The nanobody covers a patch on a DUF4176 domain-containing protein from an unclassified Bifidobacterium, made up of one face of a helix, the loop leading into it and a loop near the N-terminus. All structures and outcomes here are computed, with each edit judged on a modelled interface rather than by measurement.

Target sequence: MFRTDEWLPIGSVVHVEDTNRLLMIAGAMQRDEATGKLWDYMGYPYPEGSTDPLKGVLFNKSGVDGVYSIGYLPAEGLNYLQMLKENEPEYLKAKEQAGSGADSVPADDGDEPAGDGGEA

Starting nanobody: QVQLQESGGGLVQPGGSLRLSCAASGSVSDILVIGWYRQAPGKQRELVAAIINGERIEYADSVKGRFTISRDNAKNTVYLQMNSLKPEDTAVYYCTAMLYSNLKFYWGQGTQVTVSS

Co-folded model of the target and the binder:
């Protein structure tokens, strides 16, 4: 099972735990507008992509269990990955304050927190 | 794991040239990206040049036409030929490699390049 805490390039095709479809990463450090939670990635089902103005699927690095393709890396892409890494401490702080959802729950089903002890 | 050792930095006058070398050892067949970043005082680290998947070459816009990255596969060594150097090229230059298997960036210790009259 592939796991990494490194940022994957936009355009990477991955599998996420407990999902039936491959996903193409389309965004990093994403906010779910309905809940205010932050997620490491947003992706669309691959190969269809965004075929309708459907919600993307929100997920975290920890949910990625397969990498099928690494997105295209121009110079700007390599610098973007470095910038994500440099901004990660502030992102993680904001993510803790906003709460995080389940690692593999699609956003289009309502992005409910996977509470394990935080919901009395 | 990959180890990276840079050489070739130094002091040079504007308009001059330097050639940096980076010898890679360890898991060299697993390298997806190998190249050079630089960091000037008070600035963020930025890409200078990279070879991706052993084939595609990328340059920062600020160095296109002046710098050339090349690789000697037999020696597992990457080179950065820096021509027409300017004071704004002054920085610590780091060799870096990213591996296919873990997507981690590995870094050399850096070599100082100073361009001043």
């Amino acid at each position: 099972m592939f796991r990494t805490d490194e940022w994957l390039p936009i355009g990477s095709v991955v599998h996420v735990e407990d999902t039936n479809r491959l996903l193409m990463i389309a965004g990093a450090m994403q906010r779910d507008e309905a809940t205010g939670k932050l997620w490491d990635y947003m992706g669309y089902p691959y190969p269809e992509g965004s075929t309708d103005p459907l919600k993307g699927v929100l997920f975290n690095k920890s949910g990625v269990d397969g990498v099928y393709s690494i997105g295209y890396l121009p110079a700007e892409g390599l610098n973007y990955l470095q910038m994500l890494k440099e901004n990660e401490p502030e992102y993680l702080k904001a993510k803790e304050q906003a709460g995080s959802g389940a690692d593999s729950v699609p956003a289009d089903d309502g992005d409910e927190p996977a509470g394990d002890g935080g919901e009395a | 794991q990959v180890q990276l050792q840079e050489s070739g930095g130094g002091l040079v006058q504007p308009g001059g040239s330097l050639r940096l070398s980076c010898a890679a050892s360890g898991s060299v067949s697993d390298i997806l990206v190998i190249g050079w970043y630089r960091q000037a005082p008070g600035k963020q680290r930025e890409l200078v040049a990279a070879i991706i998947n052993g084939e595609r070459i990328e340059y920062a816009d600020s160095v296109k036409g002046r710098f050339t990255i090349s690789r000697d596969n037999a020696k597992n060594t990457v080179y950065l030929q820096m021509n027409s150097l300017k004071p704004e090229d002054t920085a610590v230059y780091y060799c870096t490699a990213m591996l296919y298997s873990n997507l981690k960036f590995y870094w050399g210790q850096g070599t100082q390049v100073t361009v001043s009259s």

Numbering is sequential along each chain, not by an antibody scheme. At the start, binder V33, Y37, L47 and I52 gather around L78 on the target helix. The binder's R56 and E58, in CDR2, lie along target Y72 to A75, while CDR3 residues 102 to 104 meet the target's N-terminal loop and I70.

## Design 1

With E58V/K104H, the modelled interface probably deteriorates relative to the start. Binder E58 rests against target P74 and A75 and hydrogen-bonds to the A75 backbone; valine, with no polar side-chain atoms, keeps only the packing on A75. In CDR3, histidine only grazes target E6, where lysine lay against it. Either loss could matter, and the starting design stays.

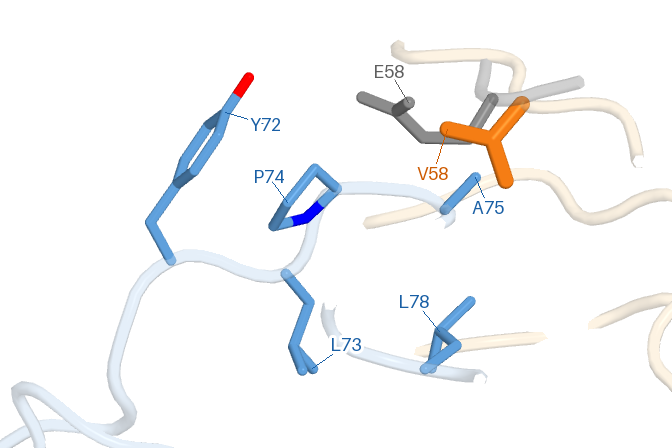
E58V, with the old side chain gray, the new one orange and target Y72 to A75 and L78 blue. In every panel, a dashed line is a polar contact in that particular model; the description keeps to bonds found in a majority of the models.

## Design 2

R56V alone makes the modelled interface deteriorate sharply. This CDR2 arginine lies against target Y72 and hydrogen-bonds to the backbone of target L73. With valine, the nanobody can no longer be placed reliably, plausibly because a short, nonpolar side chain supplies neither the reach nor the hydrogen-bond donors.

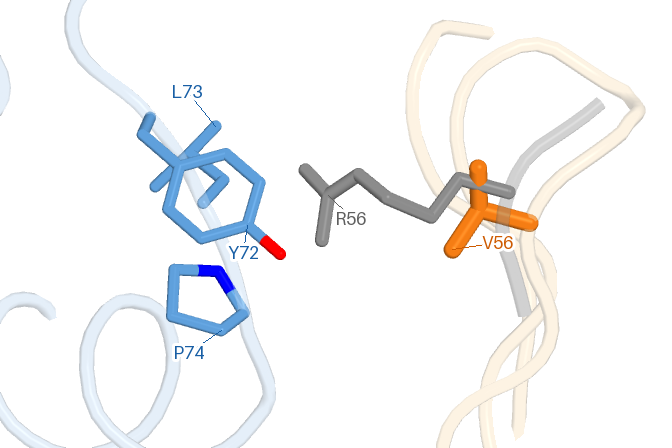
R56V beside target Y72, L73 and P74.

## Design 3

V33Y/S101Y brings a large deterioration. Beforehand, V33 in CDR1 sits against target L78, and S101 in CDR3 just brushes target F2. Two added rings may crowd these sites, but the variant's position is too uncertain to show which is responsible.

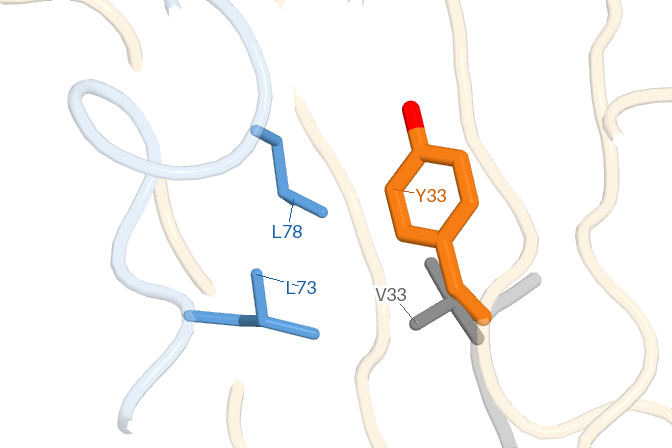
V33Y near target L73 and L78.

## Design 4

With Y100R/L103M, both in CDR3, the modelled interface improves. Binder L103 contacts target F2, L8 and I70; methionine keeps L8 and I70 and trades F2 for P9. Its flexible, unbranched chain may follow this hydrophobic surface more closely. Position 100 makes no consistent contact as either residue, but could act indirectly, so the credit cannot be divided. Both edits are carried forward.

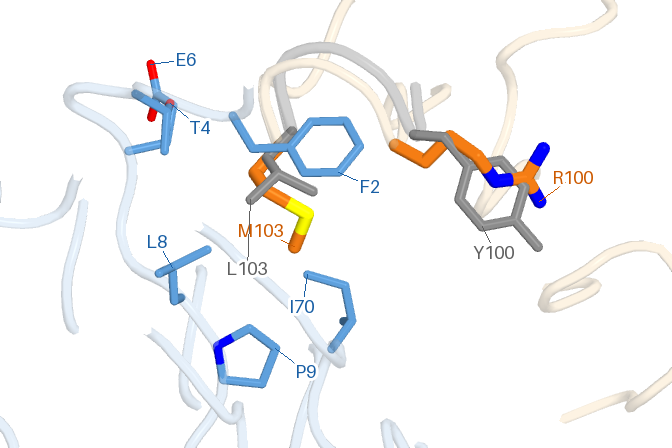
L103M and Y100R with target F2, L8, P9 and I70.

## Design 5

A50K/F105Y causes a steep deterioration from the new best design so far, leaving no dependable binding geometry. A50 in CDR2 only skims target L78, and F105 in CDR3 skims target L78 and L81. A long, charged lysine beside a leucine could be costly, although the tyrosine's added hydroxyl cannot be excluded.

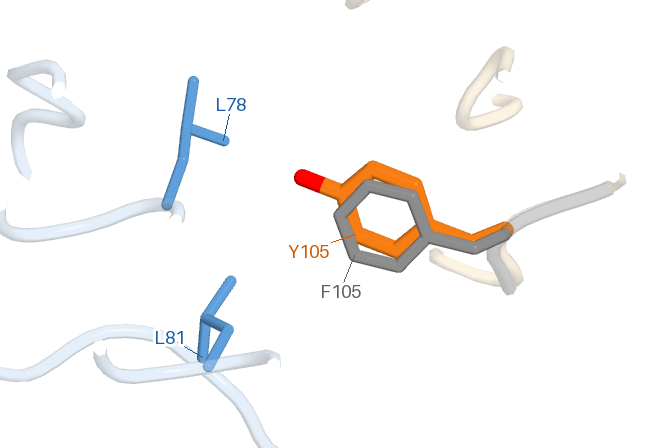
F105Y, laid onto the earlier design's pose, near target L78 and L81.

## Design 6

Under E58N/K104G, the modelled interface deteriorates severely. Asparagine is shorter than glutamate and may fall short of the target's A75 backbone, while glycine removes the side chain that meets target E6 and may loosen CDR3. Both ideas rest on the old contacts, since the new placement is unreliable.

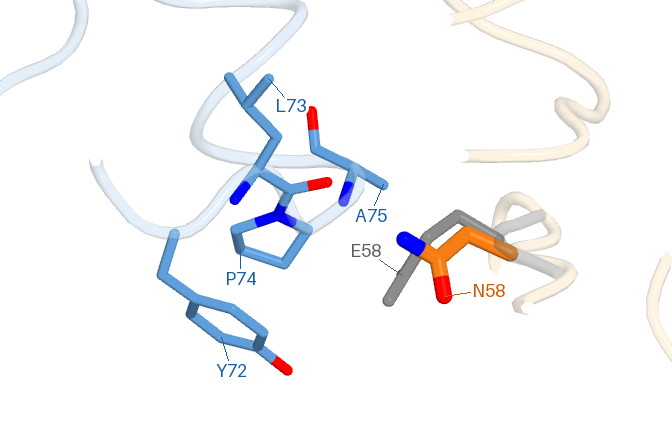
E58N alongside target Y72 to A75.

## Design 7

V33P/R56P makes the modelled interface deteriorate greatly, and no clear arrangement emerges. In the best design so far, binder V33 contacts target L78, and R56 hydrogen-bonds to both target Y72 and the L73 backbone. Proline cannot donate these bonds, and may distort the backbone at either position.

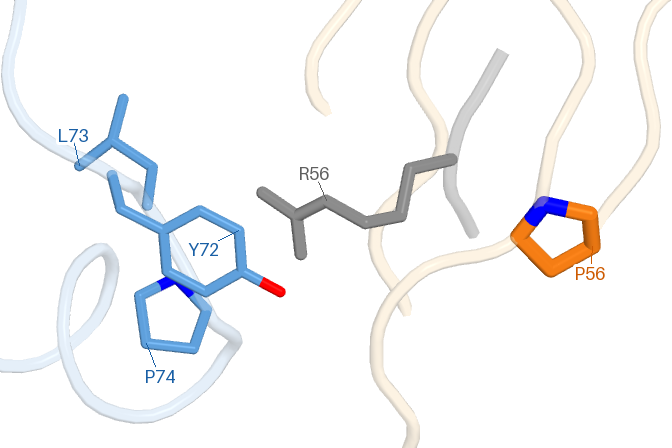
R56P, overlaid on the earlier design's pose, with target Y72, L73 and P74.

## Design 8

With V33Y/K104W, the deterioration is again large and the docking uncertain. Bulky aromatics replace the valine against target L78 and the lysine against target E6. Both designs containing V33Y fare badly, suggesting limited room there, though that edit is never tested alone.

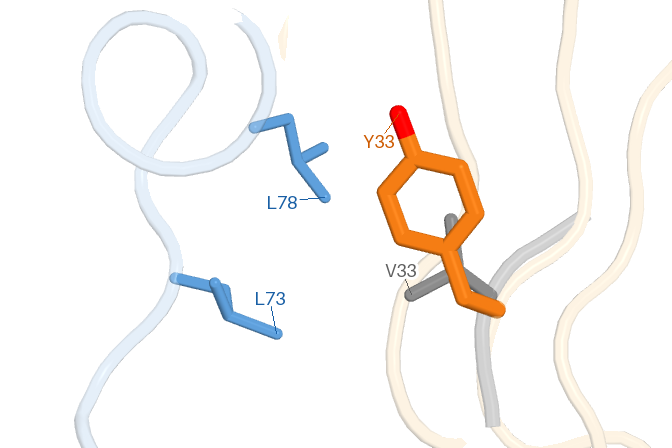
V33Y, superimposed on the earlier design's pose, beside target L73 and L78.

## Design 9

After the single edit I52G, the modelled interface deteriorates sharply. I52 in CDR2 belongs to the hydrophobic group around target L78, and without its side chain the nanobody finds no well-defined position. Lost packing and a more flexible CDR2 are both reasonable explanations.

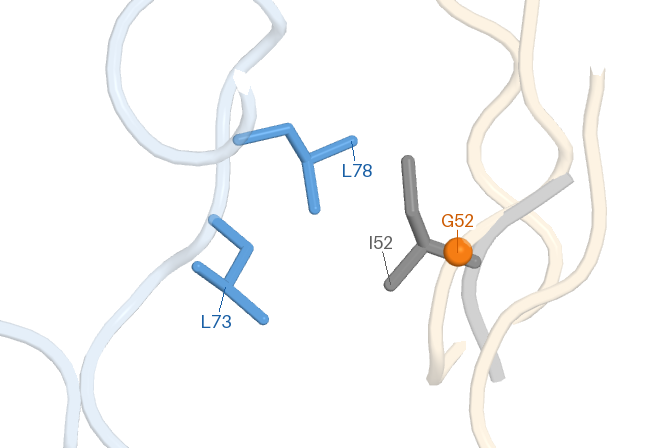
I52G, laid onto the earlier design's pose, near target L73 and L78.

## Design 10

E58A/S101I leads to a large deterioration. Like valine earlier, alanine at 58 still touches target A75 but loses P74 and the backbone hydrogen bond. Isoleucine at 101 engages target F2 no more than serine does. Elsewhere, the hydrogen bonds from binder Y37 to the target L78 backbone and from binder R56 to target Y72 disappear, as does binder Q44's contact with target E86, suggesting a wider shift.

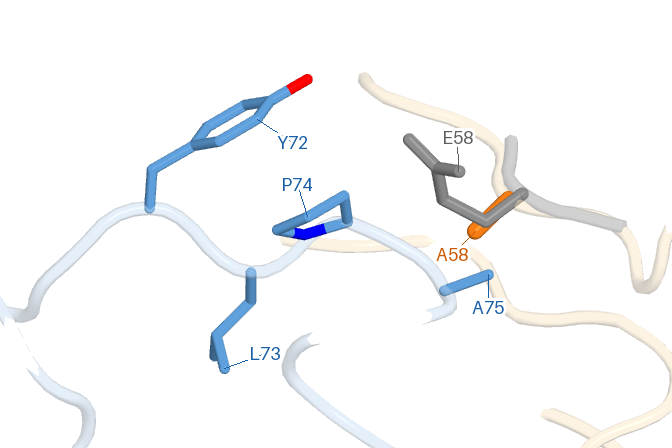
E58A next to target Y72 to A75.

## Design 11

With L32I in CDR1, the modelled interface deteriorates steeply. Leucine makes only glancing contact with target I70 and L73, and isoleucine makes none consistently. The binder's Y37 hydrogen bond and Q44 contact are lost again. The local change hardly explains so large an effect; branching nearer the backbone may alter how CDR1 sits.

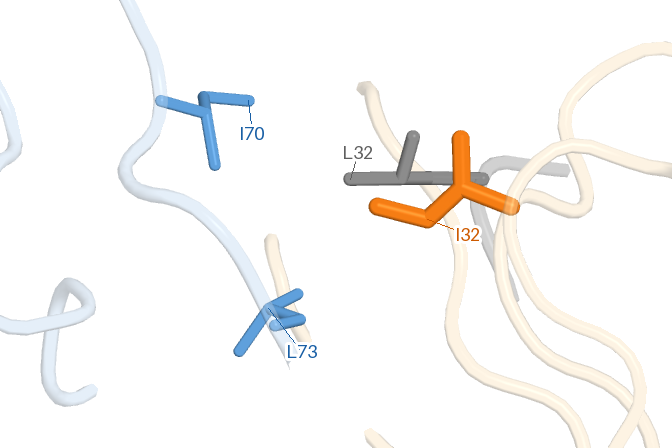
L32I near target I70 and L73.

## Design 12

N102D makes the modelled interface deteriorate. This CDR3 position keeps its backbone hydrogen bond to target T4, but binder Y37 loses its bond to target L78, and binder Q44 leaves target E86. A new negative charge may be unwelcome near the target's acidic D5 and E6, though the contacts do not establish that.

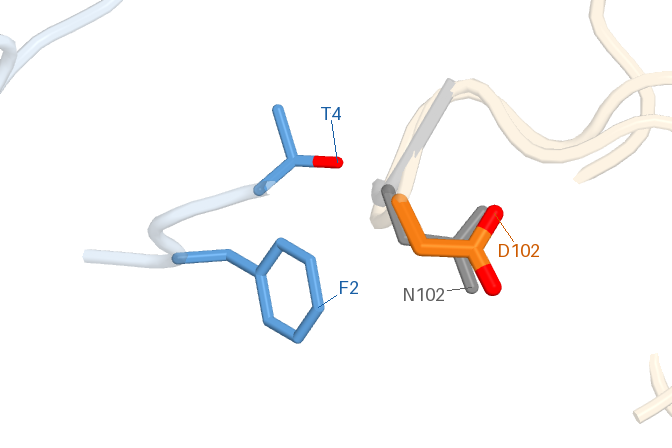
N102D with target F2 and T4.

## Design 13

R56W/M103I produces a severe deterioration, with no trustworthy placement of the nanobody. Tryptophan is unlikely to reproduce arginine's hydrogen bonds to target Y72 and L73, and the stiffer isoleucine may fit target L8, P9 and I70 less well than methionine. Design 2 suggests that losing the arginine could suffice.

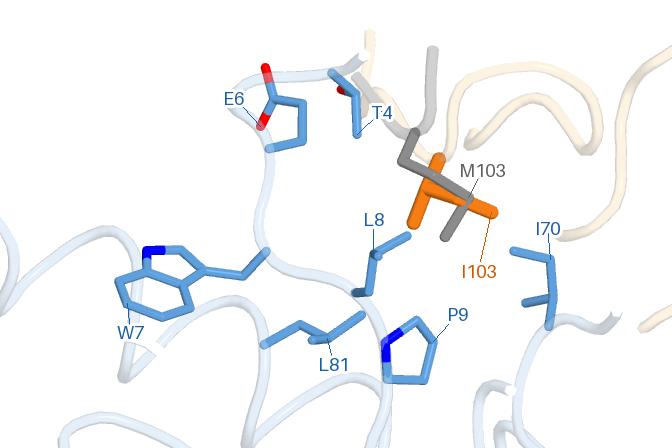
M103I among target residues including L8, P9 and I70.

## Design 14

With I52F/E58L, both in CDR2, the modelled interface deteriorates heavily and the binding mode is unresolved. Phenylalanine may be too bulky for isoleucine's place against target L78. Leucine's side chain cannot hydrogen-bond to the target A75 backbone, and every replacement of E58 tried has accompanied a worse or probably worse result.

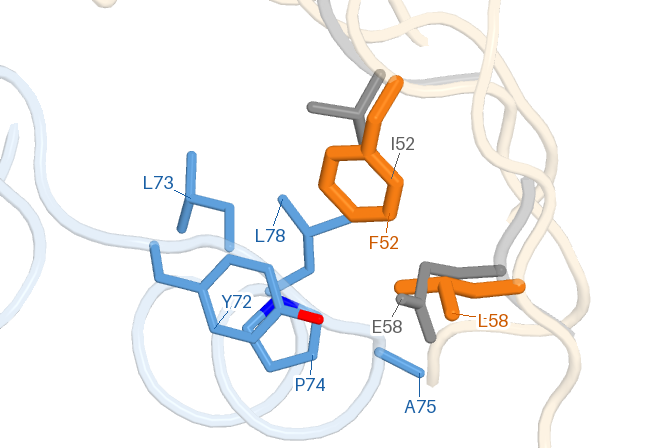
E58L and I52F beside target Y72 to A75 and L78.

## Design 15

Y59E improves the modelled interface. This CDR2 position only brushes target A75, whether as tyrosine or glutamate. Farther away, binder F105 settles against target L81, while binder Q44 loses target E86. The local contacts do not explain the gain, which may reflect a small change in seating. Y59E joins Y100R/L103M in the best design so far.

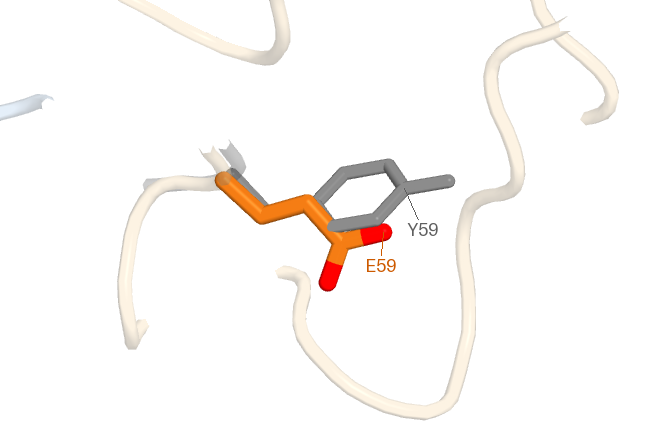
Y59E, with no target residue close enough to be drawn.

## Design 16

S101R leaves the modelled interface essentially unchanged. Arginine, like serine, just grazes target F2, so this CDR3 position seems to accept a long side chain without profiting from it. Serine stays.

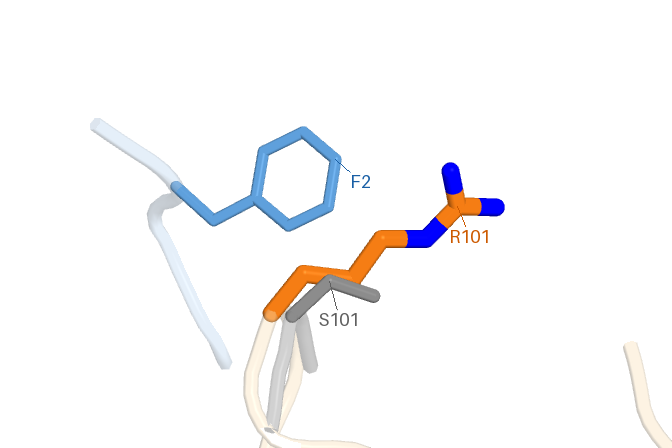
S101R near target F2.

## Design 17

With M98I/F105W, both in CDR3, the modelled interface improves. Where phenylalanine rests on target L81 alone, the larger tryptophan spreads across L81, Q82 and K85 on the helix. Residue 98 stays marginal, its light touch moving from target L73 to L78. Binder K104 also gains a salt bridge with target D5 and binder L32 closes onto target I70, while binder M103 loses target L8. The broader ring is an attractive explanation, but neither edit is isolated. Both are kept.

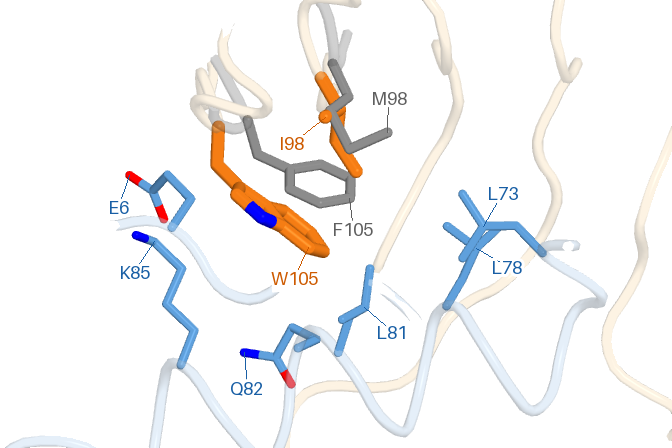
F105W and M98I with target L73, L78, L81, Q82 and K85.

## What the target wants

The best design overall carries Y59E/M98I/Y100R/L103M/F105W. Its interface is confidently predicted and greatly improved over the starting model.

Final nanobody: QVQLQESGGGLVQPGGSLRLSCAASGSVSDILVIGWYRQAPGKQRELVAAIINGERIEEADSVKGRFTISRDNAKNTVYLQMNSLKPEDTAVYYCTAILRSNMKWYWGQGTQVTVSS

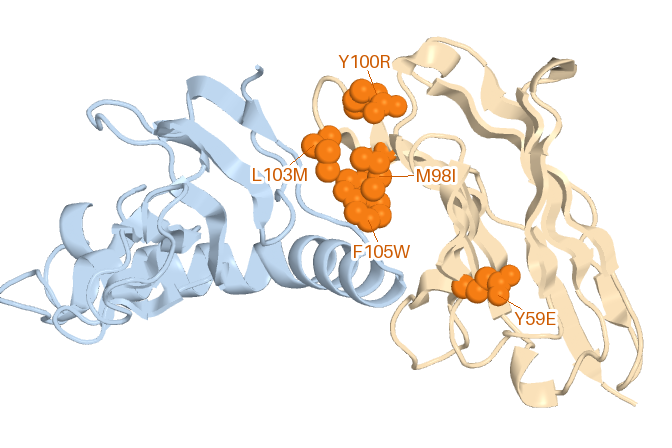
The whole final complex, with the target pale blue, the binder pale orange and side chains that differ from the start as orange spheres.

The predictions favor aliphatic side chains around target L78: binder V33 and L47, and also I52, although its direct packing is not evident in the final model. The framework helps hold the helix, with Y37 hydrogen-bonding to the target L78 backbone, the L47 backbone bonding to target N79, and R45 and W107 lying against target Q82. The preceding target loop appears to want long polar partners, with R56 reaching target Y72 and the L73 backbone, and E58 the A75 backbone.

In CDR3, the favored combination has a neutral N102 at target T4, a flexible hydrophobic M103 against target F2, P9 and I70, a positive K104 beside target D5 and E6, and a broad aromatic W105 on the helix. Glutamate at binder position 59 is also favored, despite making little contact.

The predictions argue against shortening R56, stripping the side chain from I52, swapping L32 for isoleucine or making N102 acidic. With less certainty, because the edits come in pairs, they also discourage replacing E58 or K104, putting tyrosine or proline at 33, and bringing extra bulk or charge toward target L78 from binder positions 50 and 52.